Antibody edits against a bacterial FtsJ methyltransferase domain protein

A helix-borne aspartate stands out at this site on the target, a bacterial ribosomal RNA methyltransferase FtsJ domain-containing protein. The starting antibody Fv meets that helix with VH, while VL lies against nearby strands and a second helix. All structures are computed, and every statement about binding rests on prediction rather than measurement.

Target: MGNSGLFVQLPQAMDIDRHFVSRAGYKLQHALDTFGIGVTGKICADLGSSTGGFTDCLLQNGAARIYSIDTAYGQLDWHLRNDPRVVILERTNALHAVLPEKVSFVSCDVGWTTQRLILPAALSLLSVPGDVVSLLKPHYEIKKSPVSVVFAHTVLDQVIKQLADKGIRVKQAIPSPLAGQKGGNPEFLLWIPKS

Starting design: VH: QVQLKESGPGLVAPSQSLSITCTVSGFSFTSYRLNWVRQPPEKGLEWLGMITSLGYTSYNSALKSRLSITKDNSKSQVFLKMNSLQTDDTARYYCAMYVPPIRTEYWGQGTLVTVSA VL: NIMMTQSPSSLAVSAGEKVTMSCKSSQSLRYSAVESNYLAWYQQKPGQSPKLLIYWTSDRASGVPDRFTGSGSGTDFTLTINSVQTEDLAVYYCHQFLTSQTFGGGTKLEIK

Computed backbone of the complex, before any changes:
């Protein structure tokens, strides 16, 4: 029953694939729009960049510099790799990344990593004020796939409570407009401001 | 400096279609959500639908079968089309643009559309 | 569609008084365990277009005075104006944006 696509319907054409280097870019754009977060002129970090959907989204929204962080090597799209605003940190574990400056925005989509592990790392990179937007994948939290829509909401609520118990306040959570590409699992986007 | 202006037909006969254009000026943001809202005389607001900067749409479920929202980026215009008009579709029709990065919403003055034989 | 019911339909107060108005939704506007719900408030002064006041239940839009506060969760929401000013004469609409966005019928605020 989940209420996905709050305020929007997906286009009939493949506009999502043509607009960003990957579908992930649309997930982040939806979060930025729904939460009302601007990144124009900001220094950002993309934790778990992969082909660069989130990095591409941040660039198109006017970010001045993006630290693109991934454990893998060579996956970042060639156009992003050659963009002077993108600082590439490959073969780098997001949980332990060290940057030469604090950033004011962090996006997170790190494979098979729980929110409990990635959010403290993301928050440690932030200046004040700053924002984290994190993609929560319920099957990473419970290490089980596939996950039904109903159970995914239960996992979401449990994770939010666990984070609150550790002093990490999720201000808002929304469904991702797209399911996970592999397996079709429900996903959520979390907003964690740092003030 | 951002301005929105609705342009519509004024008077429409029942059963005909309505077309309204929202022209946006003074705007350079890449991310926005443009909404259509109507207000019958002396009554409240009714949301009709919206289109995002990426072209994604959402519609009032009660009116969805009669509505179409499209845009033309080269002209900075967004279009509302509504079919099968009846007299209770008489209203002031507004376009409103939400700009998420600055958390600001801009409204046009609205254009009155009267549905009468 | 989620139905939005506002009360009272109108009220009149003196400048400086505290005003509270209610908005109820036919379904919960809470999507998850977070505190904020999918609820906004709009102000429409006579002869003017509507203006966004509050979104996400309690977040003031840019330029909105802090005398305007929003609260509530689930199906019950409140807009409070702590010391009403003469320029606050308007109709106030609640607005849900969880699914197929809906406005309430409005509360008309008059200043005696």
């Amino acid at each position: 029953m989940g209420n996905s696509g709050l305020f929007v319907q997906l286009p009939q054409a493949m506009d999502i694939d043509r607009h960003f280097v990957s579908r992930a870019g649309y997930k982040l754009q939806h979060a930025l729009d729904t939460f009302g977060i601007g990144v124009t002129g900001k220094i950002c970090a993309d934790l778990g960049s992969s082909t660069g959907g989130f990095t591409d989204c941040l660039l198109q929204n006017g970010a001045a510099r993006i630290y693109s962080i991934d454990t893998a090597y060579g996956q970042l799209d060639w156009h992003l790799r050659n963009d002077p605003r993108v600082v590439i940190l490959e073969r780098t574990n997001a949980l332990h990344a060290v940057l030469p400056e604090k950033v004011s925005f962090v996006s997170c989509d790190v494979g098979w990593t729980t929110q409990r592990l990635i959010l403290p790392a993301a928050l440690s990179l932030l200046s004040v004020p700053g924002d984290v937007v994190s993609l929560l994948k319920p099957h990473y939290e419970i290490k089980k796939s596939p996950v039904s829509v109903v159970f995914a909401h239960t996992v979401l609520d449990q994770v939010i409570k666990q984070l609150a118990d550790k002093g990490i306040r999720v201000k808002q959570a929304i469904p991702s407009p797209l399911a996970g590409q592999k397996g079709g699992n429900p996903e959520f986007l979390l907003w964690i401001p740092k003030s | 400096q951002v301005q929105l202006k609705e342009s519509g037909p004024g008077l429409v006969a029942p059963s005909q279609s309505l077309s309204i254009t929202c022209t946006v000026s003074g705007f350079s943001f890449t991310s926005y959500r443009l909404n259509w809202v109507r207000q019958p005389p002396e009554k409240g607001l009714e949301w009709l639908g919206m289109i995002t900067s990426l072209g994604y749409t959402s519609y009032n479920s009660a009116l969805k079968s009669r509505l179409s929202i499209t845009k033309d980026n080269s002209k900075s215009q967004v279009f509302l089309k509504m079919n099968s008009l009846q007299t209770d579709d008489t209203a002031r029709y507004y376009c409103a643009m939400y700009v998420p990065p600055i958390r600001t919403e801009y409204w046009g003055q609205g254009t009155l559309v009267t549905v009468s034989a | 569609n989620i139905m939005m019911t506002q009360s009272p339909s109108s009220l009149a107060v003196s400048a400086g008084e505290k005003v509270t108005m209610s908005c109820k939704s036919s379904q919960s506007l809470r999507y998850s365990a977070v505190e904020s719900n999918y609820l906004a408030w709009y102000q429409q002064k006579p002869g003017q277009s509507p203006k966004l006041l509050i979104y996400w239940t309690s977040d003031r839009a840019s330029g909105v005075p802090d005398r305007f506060t929003g609260s509530g969760s689930g199906t019950d929401f409140t807009l409070t104006i702590n010391s009403v000013q003469t320029e606050d004469l308007a109709v106030y609409y609640c607005h849900q944006f969880l699914t197929s966005q809906t406005f309430g019928g409005g509360t008309k605020l008059e200043i005696k």

Numbering is sequential along each chain. Binder residues are marked VH or VL, and unmarked residues are the target's. Each step is compared with the reference, the best design so far.

The first step combines VH Leu54Ile, VH Thr104Asn, VL Tyr31Gln and VL Leu98Thr, and its predicted effect on binding is strongly unfavorable. The variant cannot be placed reliably. Losing the VL Tyr31 ring, which lies against His153, Ile174, Pro175 and Phe188, is one possible cause among several.

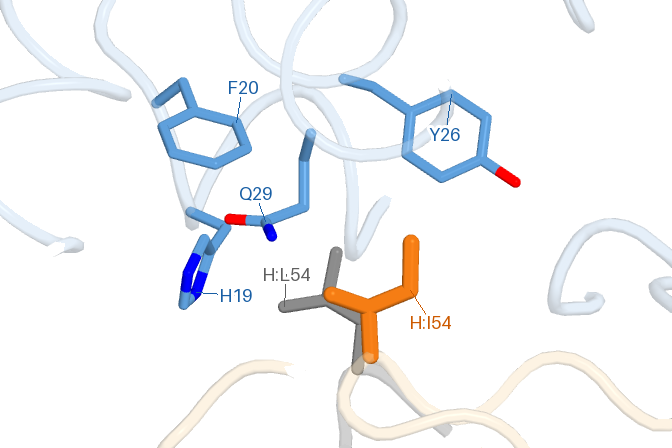
VH Leu54Ile, overlaid on the earlier pose near His19, Phe20, Tyr26 and Gln29, with the old side chain gray, the new orange and target residues blue. Throughout, dashed lines are the polar contacts of just the one model drawn; the discussion ignores those that don't recur across predictions.

Binding-wise, the VL Glu35Val variant is predicted to be improved. The CDR-L1 glutamate has no steady partner, whereas valine rests against Arg169 and forms a backbone hydrogen bond with Val170. Valine favors extended backbone, which may help it pair with this edge. The pose also shifts, bringing VH Thr30 to Arg18. This variant becomes the reference.

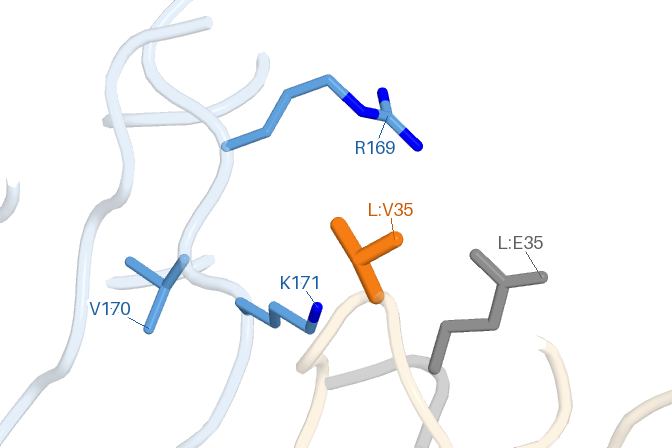
VL Glu35Val beside Arg169, Val170 and Lys171.

Introduce VL Tyr38Phe and the result is a steep decline in predicted binding. The tyrosine hydrogen-bonds to Gln172 and the Ala173 backbone, and without its hydroxyl no dependable pose emerges. The position appears to need a polar group.

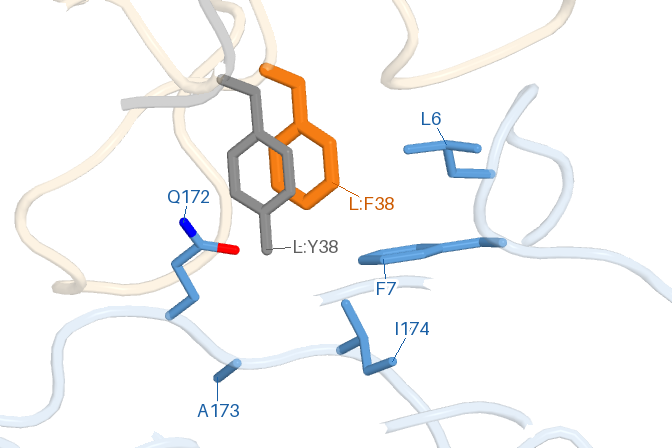
VL Tyr38Phe near Leu6, Gln172 and Ala173.

Predicted affinity for VH Arg33Lys with VL Val34Ile, VL Tyr55Thr and VL Leu98Ile drops sharply. In the reference, VH Arg33 bonds to the Asp33 backbone and VL Val34 fits against Val170, Gln172 and Ala173. Shorter reach or added bulk could disturb these contacts, but the new pose is too uncertain to tell.

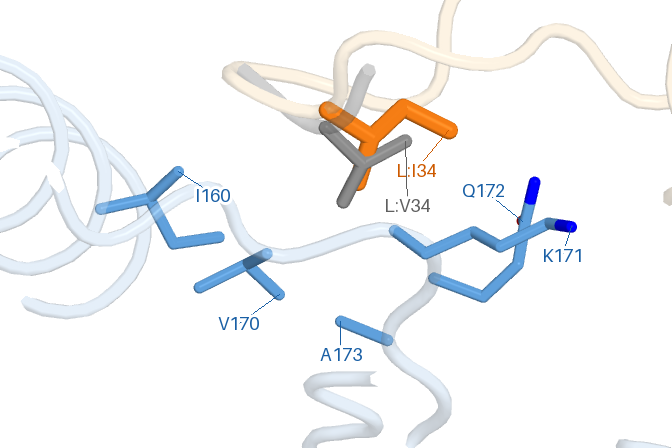
VL Val34Ile, overlaid on the earlier pose near Val170, Gln172 and Ala173.

For VH Tyr32Leu, VH Pro101Tyr and VL Val35Ala together, the computed effect on binding is highly unfavorable. The original residues touch Asp33, Gly38 and the Arg169–Val170 stretch, respectively. With no convincing model of the new complex, the cause remains open.

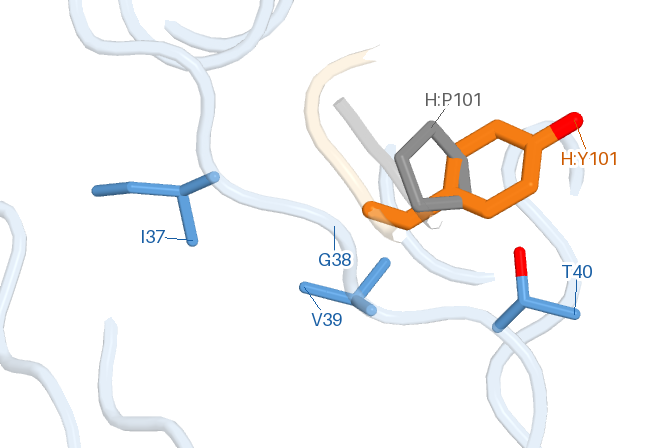
VH Pro101Tyr, overlaid on the earlier pose near Ile37, Gly38 and Thr40.

The variant with VH Tyr32Phe, VH Ser58Gln and VL Tyr38His is improved in modelled binding. VH Phe32 retains the backbone bond to Asp33, and VH Gln58 reaches the Gly5 backbone where serine had no stable contact. VL His38 gives up the Ala173 bond but still touches Leu6 and bonds to Gln172, consistent with a need for a polar ring. Their separate contributions are unknown, and all three enter the reference.

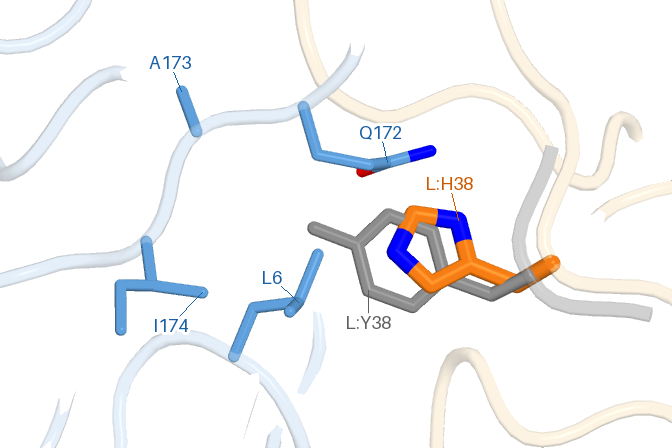
VL Tyr38His beside Leu6, Gln172 and Ala173.

Combine VH Pro101Tyr, VL Ala33Leu and VL Val34Tyr and predicted binding declines heavily. No pose is well defined. VL Ala33 sits against Ile160 and Lys161, and VL Val34 against Gln172 and Ala173, so larger side chains may crowd CDR-L1. The lost proline may also matter.

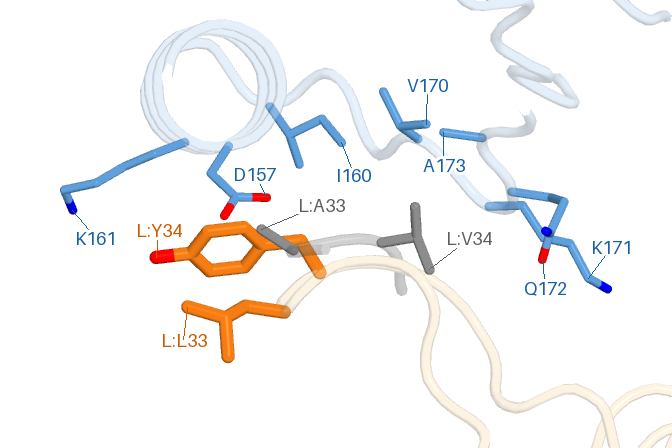
VL Val34Tyr and VL Ala33Leu near Ile160, Lys161, Gln172 and Ala173.

Predicted affinity for VL Thr99Tyr stays about the same. Threonine's hydrogen bonds to the Ser4 and Gly5 backbone give way to ring contacts with Leu6 and Phe7, apparently an even trade. The reference is unchanged.

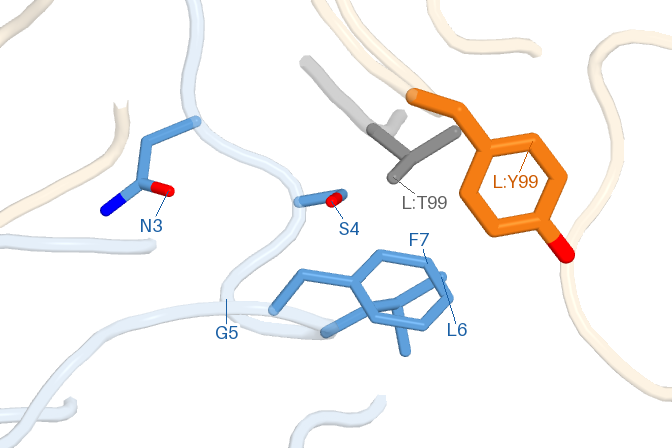
VL Thr99Tyr beside Ser4, Gly5, Leu6 and Phe7.

The joint effect of VH Ser31Thr, VH Tyr98Phe, VH Pro100Ala and VL Leu98Asn on predicted binding is very unfavorable. VH Thr31 leaves Asp33 for Leu32 and Asn61, and VH Phe32 also loses its bond to Asp33. VH Phe98 only grazes Gly36 and VL Asn98 abandons Leu6, while VH Ala100 preserves the proline's contacts. A looser hold on the helix may contribute.

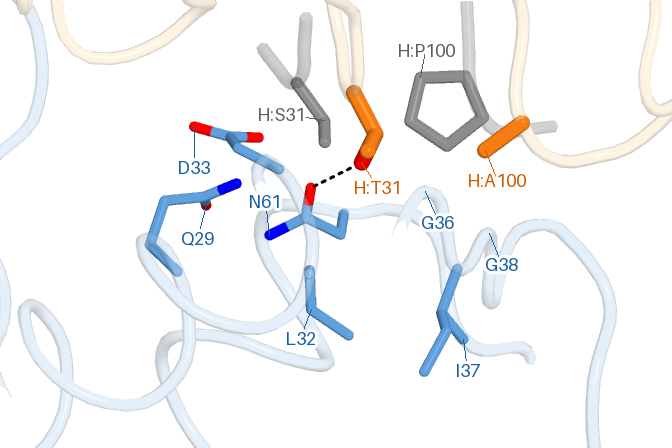
VH Ser31Thr and VH Pro100Ala near Asp33, Gly36, Ile37 and Asn61.

In computed binding, the VL Tyr31Val variant is severely impaired. Tyrosine spans Leu6, His153, Leu156, Ala173 and Pro175 and hydrogen-bonds to His153, whereas valine reaches only Pro175 and Phe188. The pose moves, and VH loses bonds to Arg18, Gln29 and Asp33. The large polar ring thus seems to help position both chains.

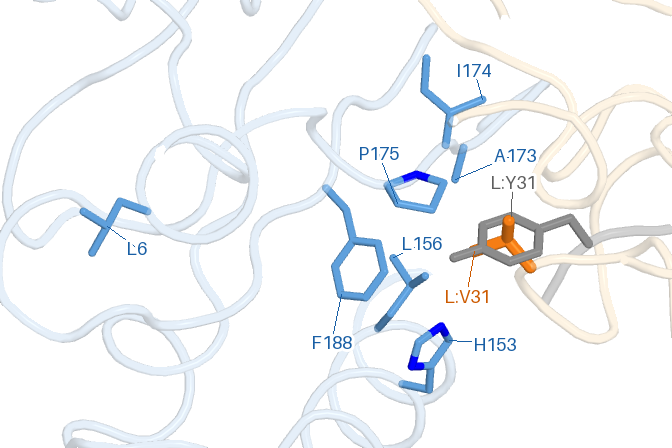
VL Tyr31Val near His153, Leu156, Pro175 and Phe188.

Introducing VH Ser31Thr, VH Gln58Met, VL Ala33Pro and VL Ser36Gly brings a large decline in expected binding. Every replaced residue makes a hydrogen bond, including the backbone links of VL Ala33 to Asp157 and VL Ser36 to Lys171. Proline lacks an amide hydrogen and glycine loosens a loop, but the unresolved pose leaves these explanations untested.

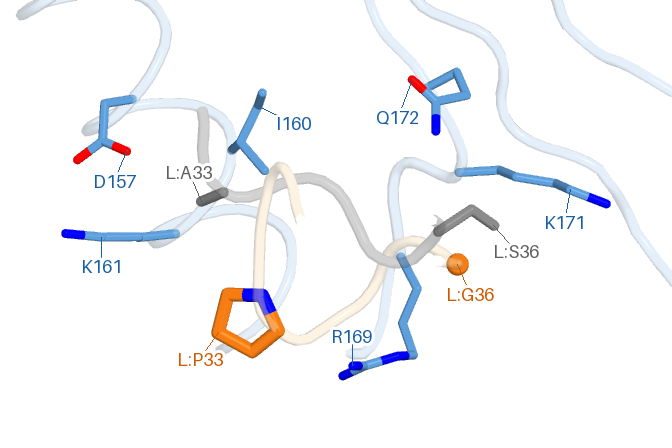
VL Ala33Pro and VL Ser36Gly, overlaid on the earlier pose near Asp157, Lys171 and Gln172.

Predicted affinity for VH Ser31Thr, VH Thr52Asn and VH Pro100Leu falls a long way. VH Thr31 touches Asp33 without the serine's hydrogen bond, VH Asn52 only brushes it, and the backbone link from VH Ser53 disappears. VH Leu100 keeps Gly36 but loses Ile37. Again the loss coincides with weaker contact around the aspartate.

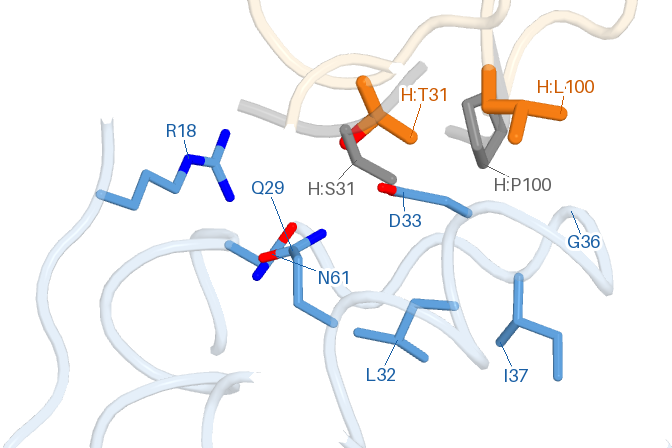
VH Pro100Leu and VH Ser31Thr near Asp33, Gly36 and Ile37.

Together, VH Gly55Leu, VH Pro101Leu and VL Tyr31Ile have a strongly unfavorable predicted effect on binding. The placement is unreliable. Isoleucine, like valine, cannot bond to His153, although replacing the glycine near Pro11 and the proline against Gly38 may also reshape the VH loops.

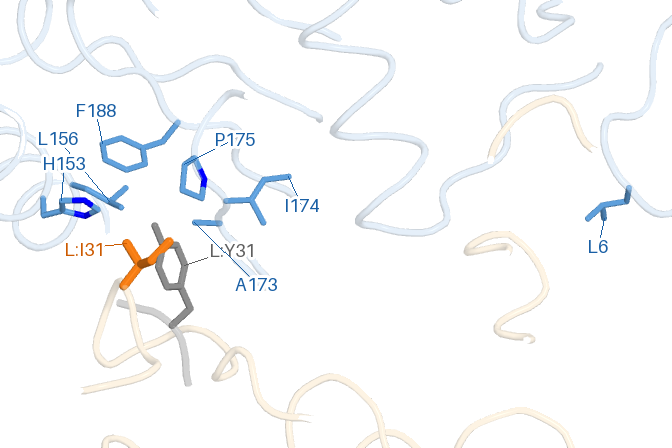
VL Tyr31Ile near His153, Leu156 and Pro175.

With VH Ser53Trp, VH Tyr56Phe, VL Ser36Asp and VL Asp59Glu, modelled binding is impaired. VH Trp53 leans on Arg18 but forfeits the serine's bonds to Asp33. VH Phe56 and VL Glu59 keep their predecessors' contacts. VL Asp36 exchanges backbone pairing for salt bridges with Arg169 and Lys171, which seem insufficient to offset the losses.

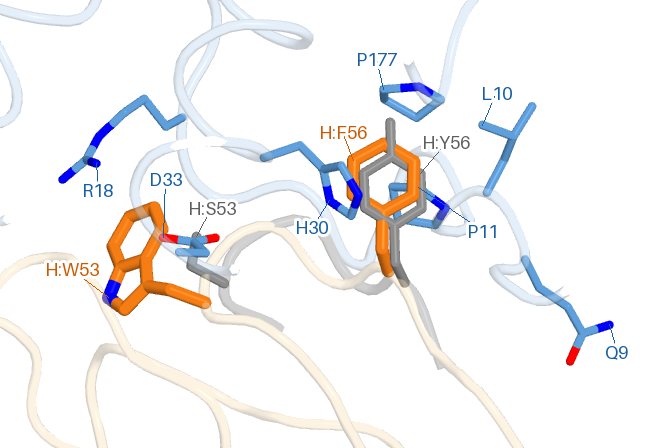
VH Tyr56Phe and VH Ser53Trp near Pro11, Arg18, His30 and Asp33.

Introduce VH Leu54Ile, VH Pro100Ala, VL Val34Ala and VL Thr99Tyr and predicted binding improves. VH Ile54 adds Met14 to the leucine's contacts with Asp15, Tyr26, Gln29 and His30. VH Ala100 stays against Gly36 and Ile37, VL Ala34 keeps only Gln172, and VL Tyr99 has no lasting contact. Elsewhere, VH Ser53 bonds to Arg18 and VL Ser32 to the Asp157 backbone, while VH Gln58 releases Gly5. No single edit can be credited, and the set becomes the reference.

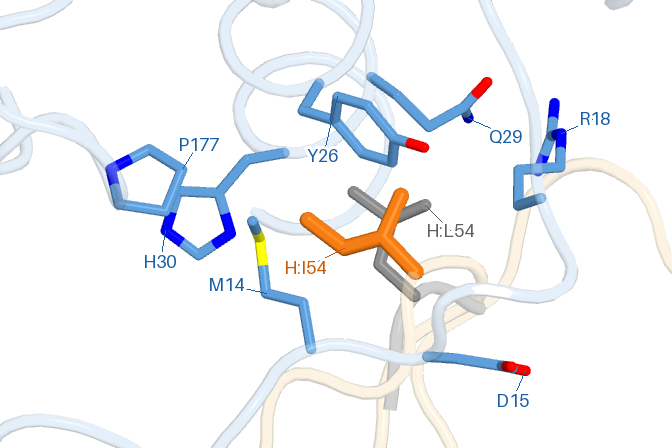
VH Leu54Ile beside Met14, Asp15, Tyr26, Gln29 and His30.

Predicted affinity for VH Ser53Tyr goes down. Serine hydrogen-bonds to Arg18, Gln29 and Asp33. Tyrosine keeps Arg18 and its own backbone link to Asp33, but loses the side-chain bonds to Gln29 and Asp33. As with tryptophan, a ring appears too large for this polar network, and the reference stands.

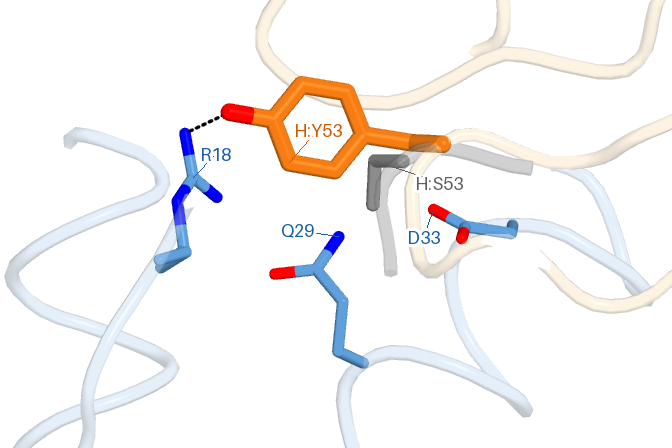
VH Ser53Tyr beside Arg18, Gln29 and Asp33.

The best design carries VH Tyr32Phe, Leu54Ile, Ser58Gln and Pro100Ala, with VL Val34Ala, Glu35Val, Tyr38His and Thr99Tyr. Its interface is confidently modelled, and its predicted binding is far better than that of the start.

Final design: VH: QVQLKESGPGLVAPSQSLSITCTVSGFSFTSFRLNWVRQPPEKGLEWLGMITSIGYTQYNSALKSRLSITKDNSKSQVFLKMNSLQTDDTARYYCAMYVAPIRTEYWGQGTLVTVSA VL: NIMMTQSPSSLAVSAGEKVTMSCKSSQSLRYSAAVSNHLAWYQQKPGQSPKLLIYWTSDRASGVPDRFTGSGSGTDFTLTINSVQTEDLAVYYCHQFLYSQTFGGGTKLEIK

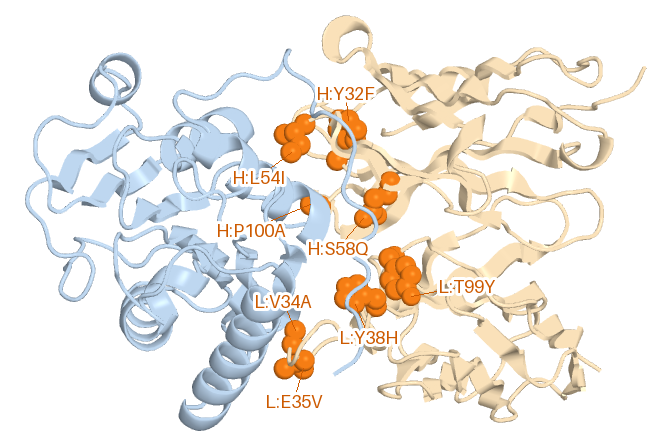
The final complex, with the target pale blue, the binder pale orange and side chains that differ from the start as orange spheres.

The predictions favor a binder that holds two patches. Around Asp33, they favor hydrogen bonds from VH positions 30 to 33, a small hydroxyl at VH 53, and an aliphatic side chain at VH 54 against Tyr26 and His30. On the other patch, they favor tyrosine at VL 31 against His153 and Pro175, and a polar ring at VL 38 for Gln172. Compact residues at VL 33 to 36, including valine at VL 35, accompany backbone pairing with Val170 and Lys171, and an acid at VL 59 meets the lysine's charge.

The clearest changes to avoid are valine at VL 31, phenylalanine at VL 38 and a large ring at VH 53. Threonine at VH 31, replacement of VH Pro101 and added bulk at VL 33 or 34 also accompany large predicted losses, though only in combination with other edits.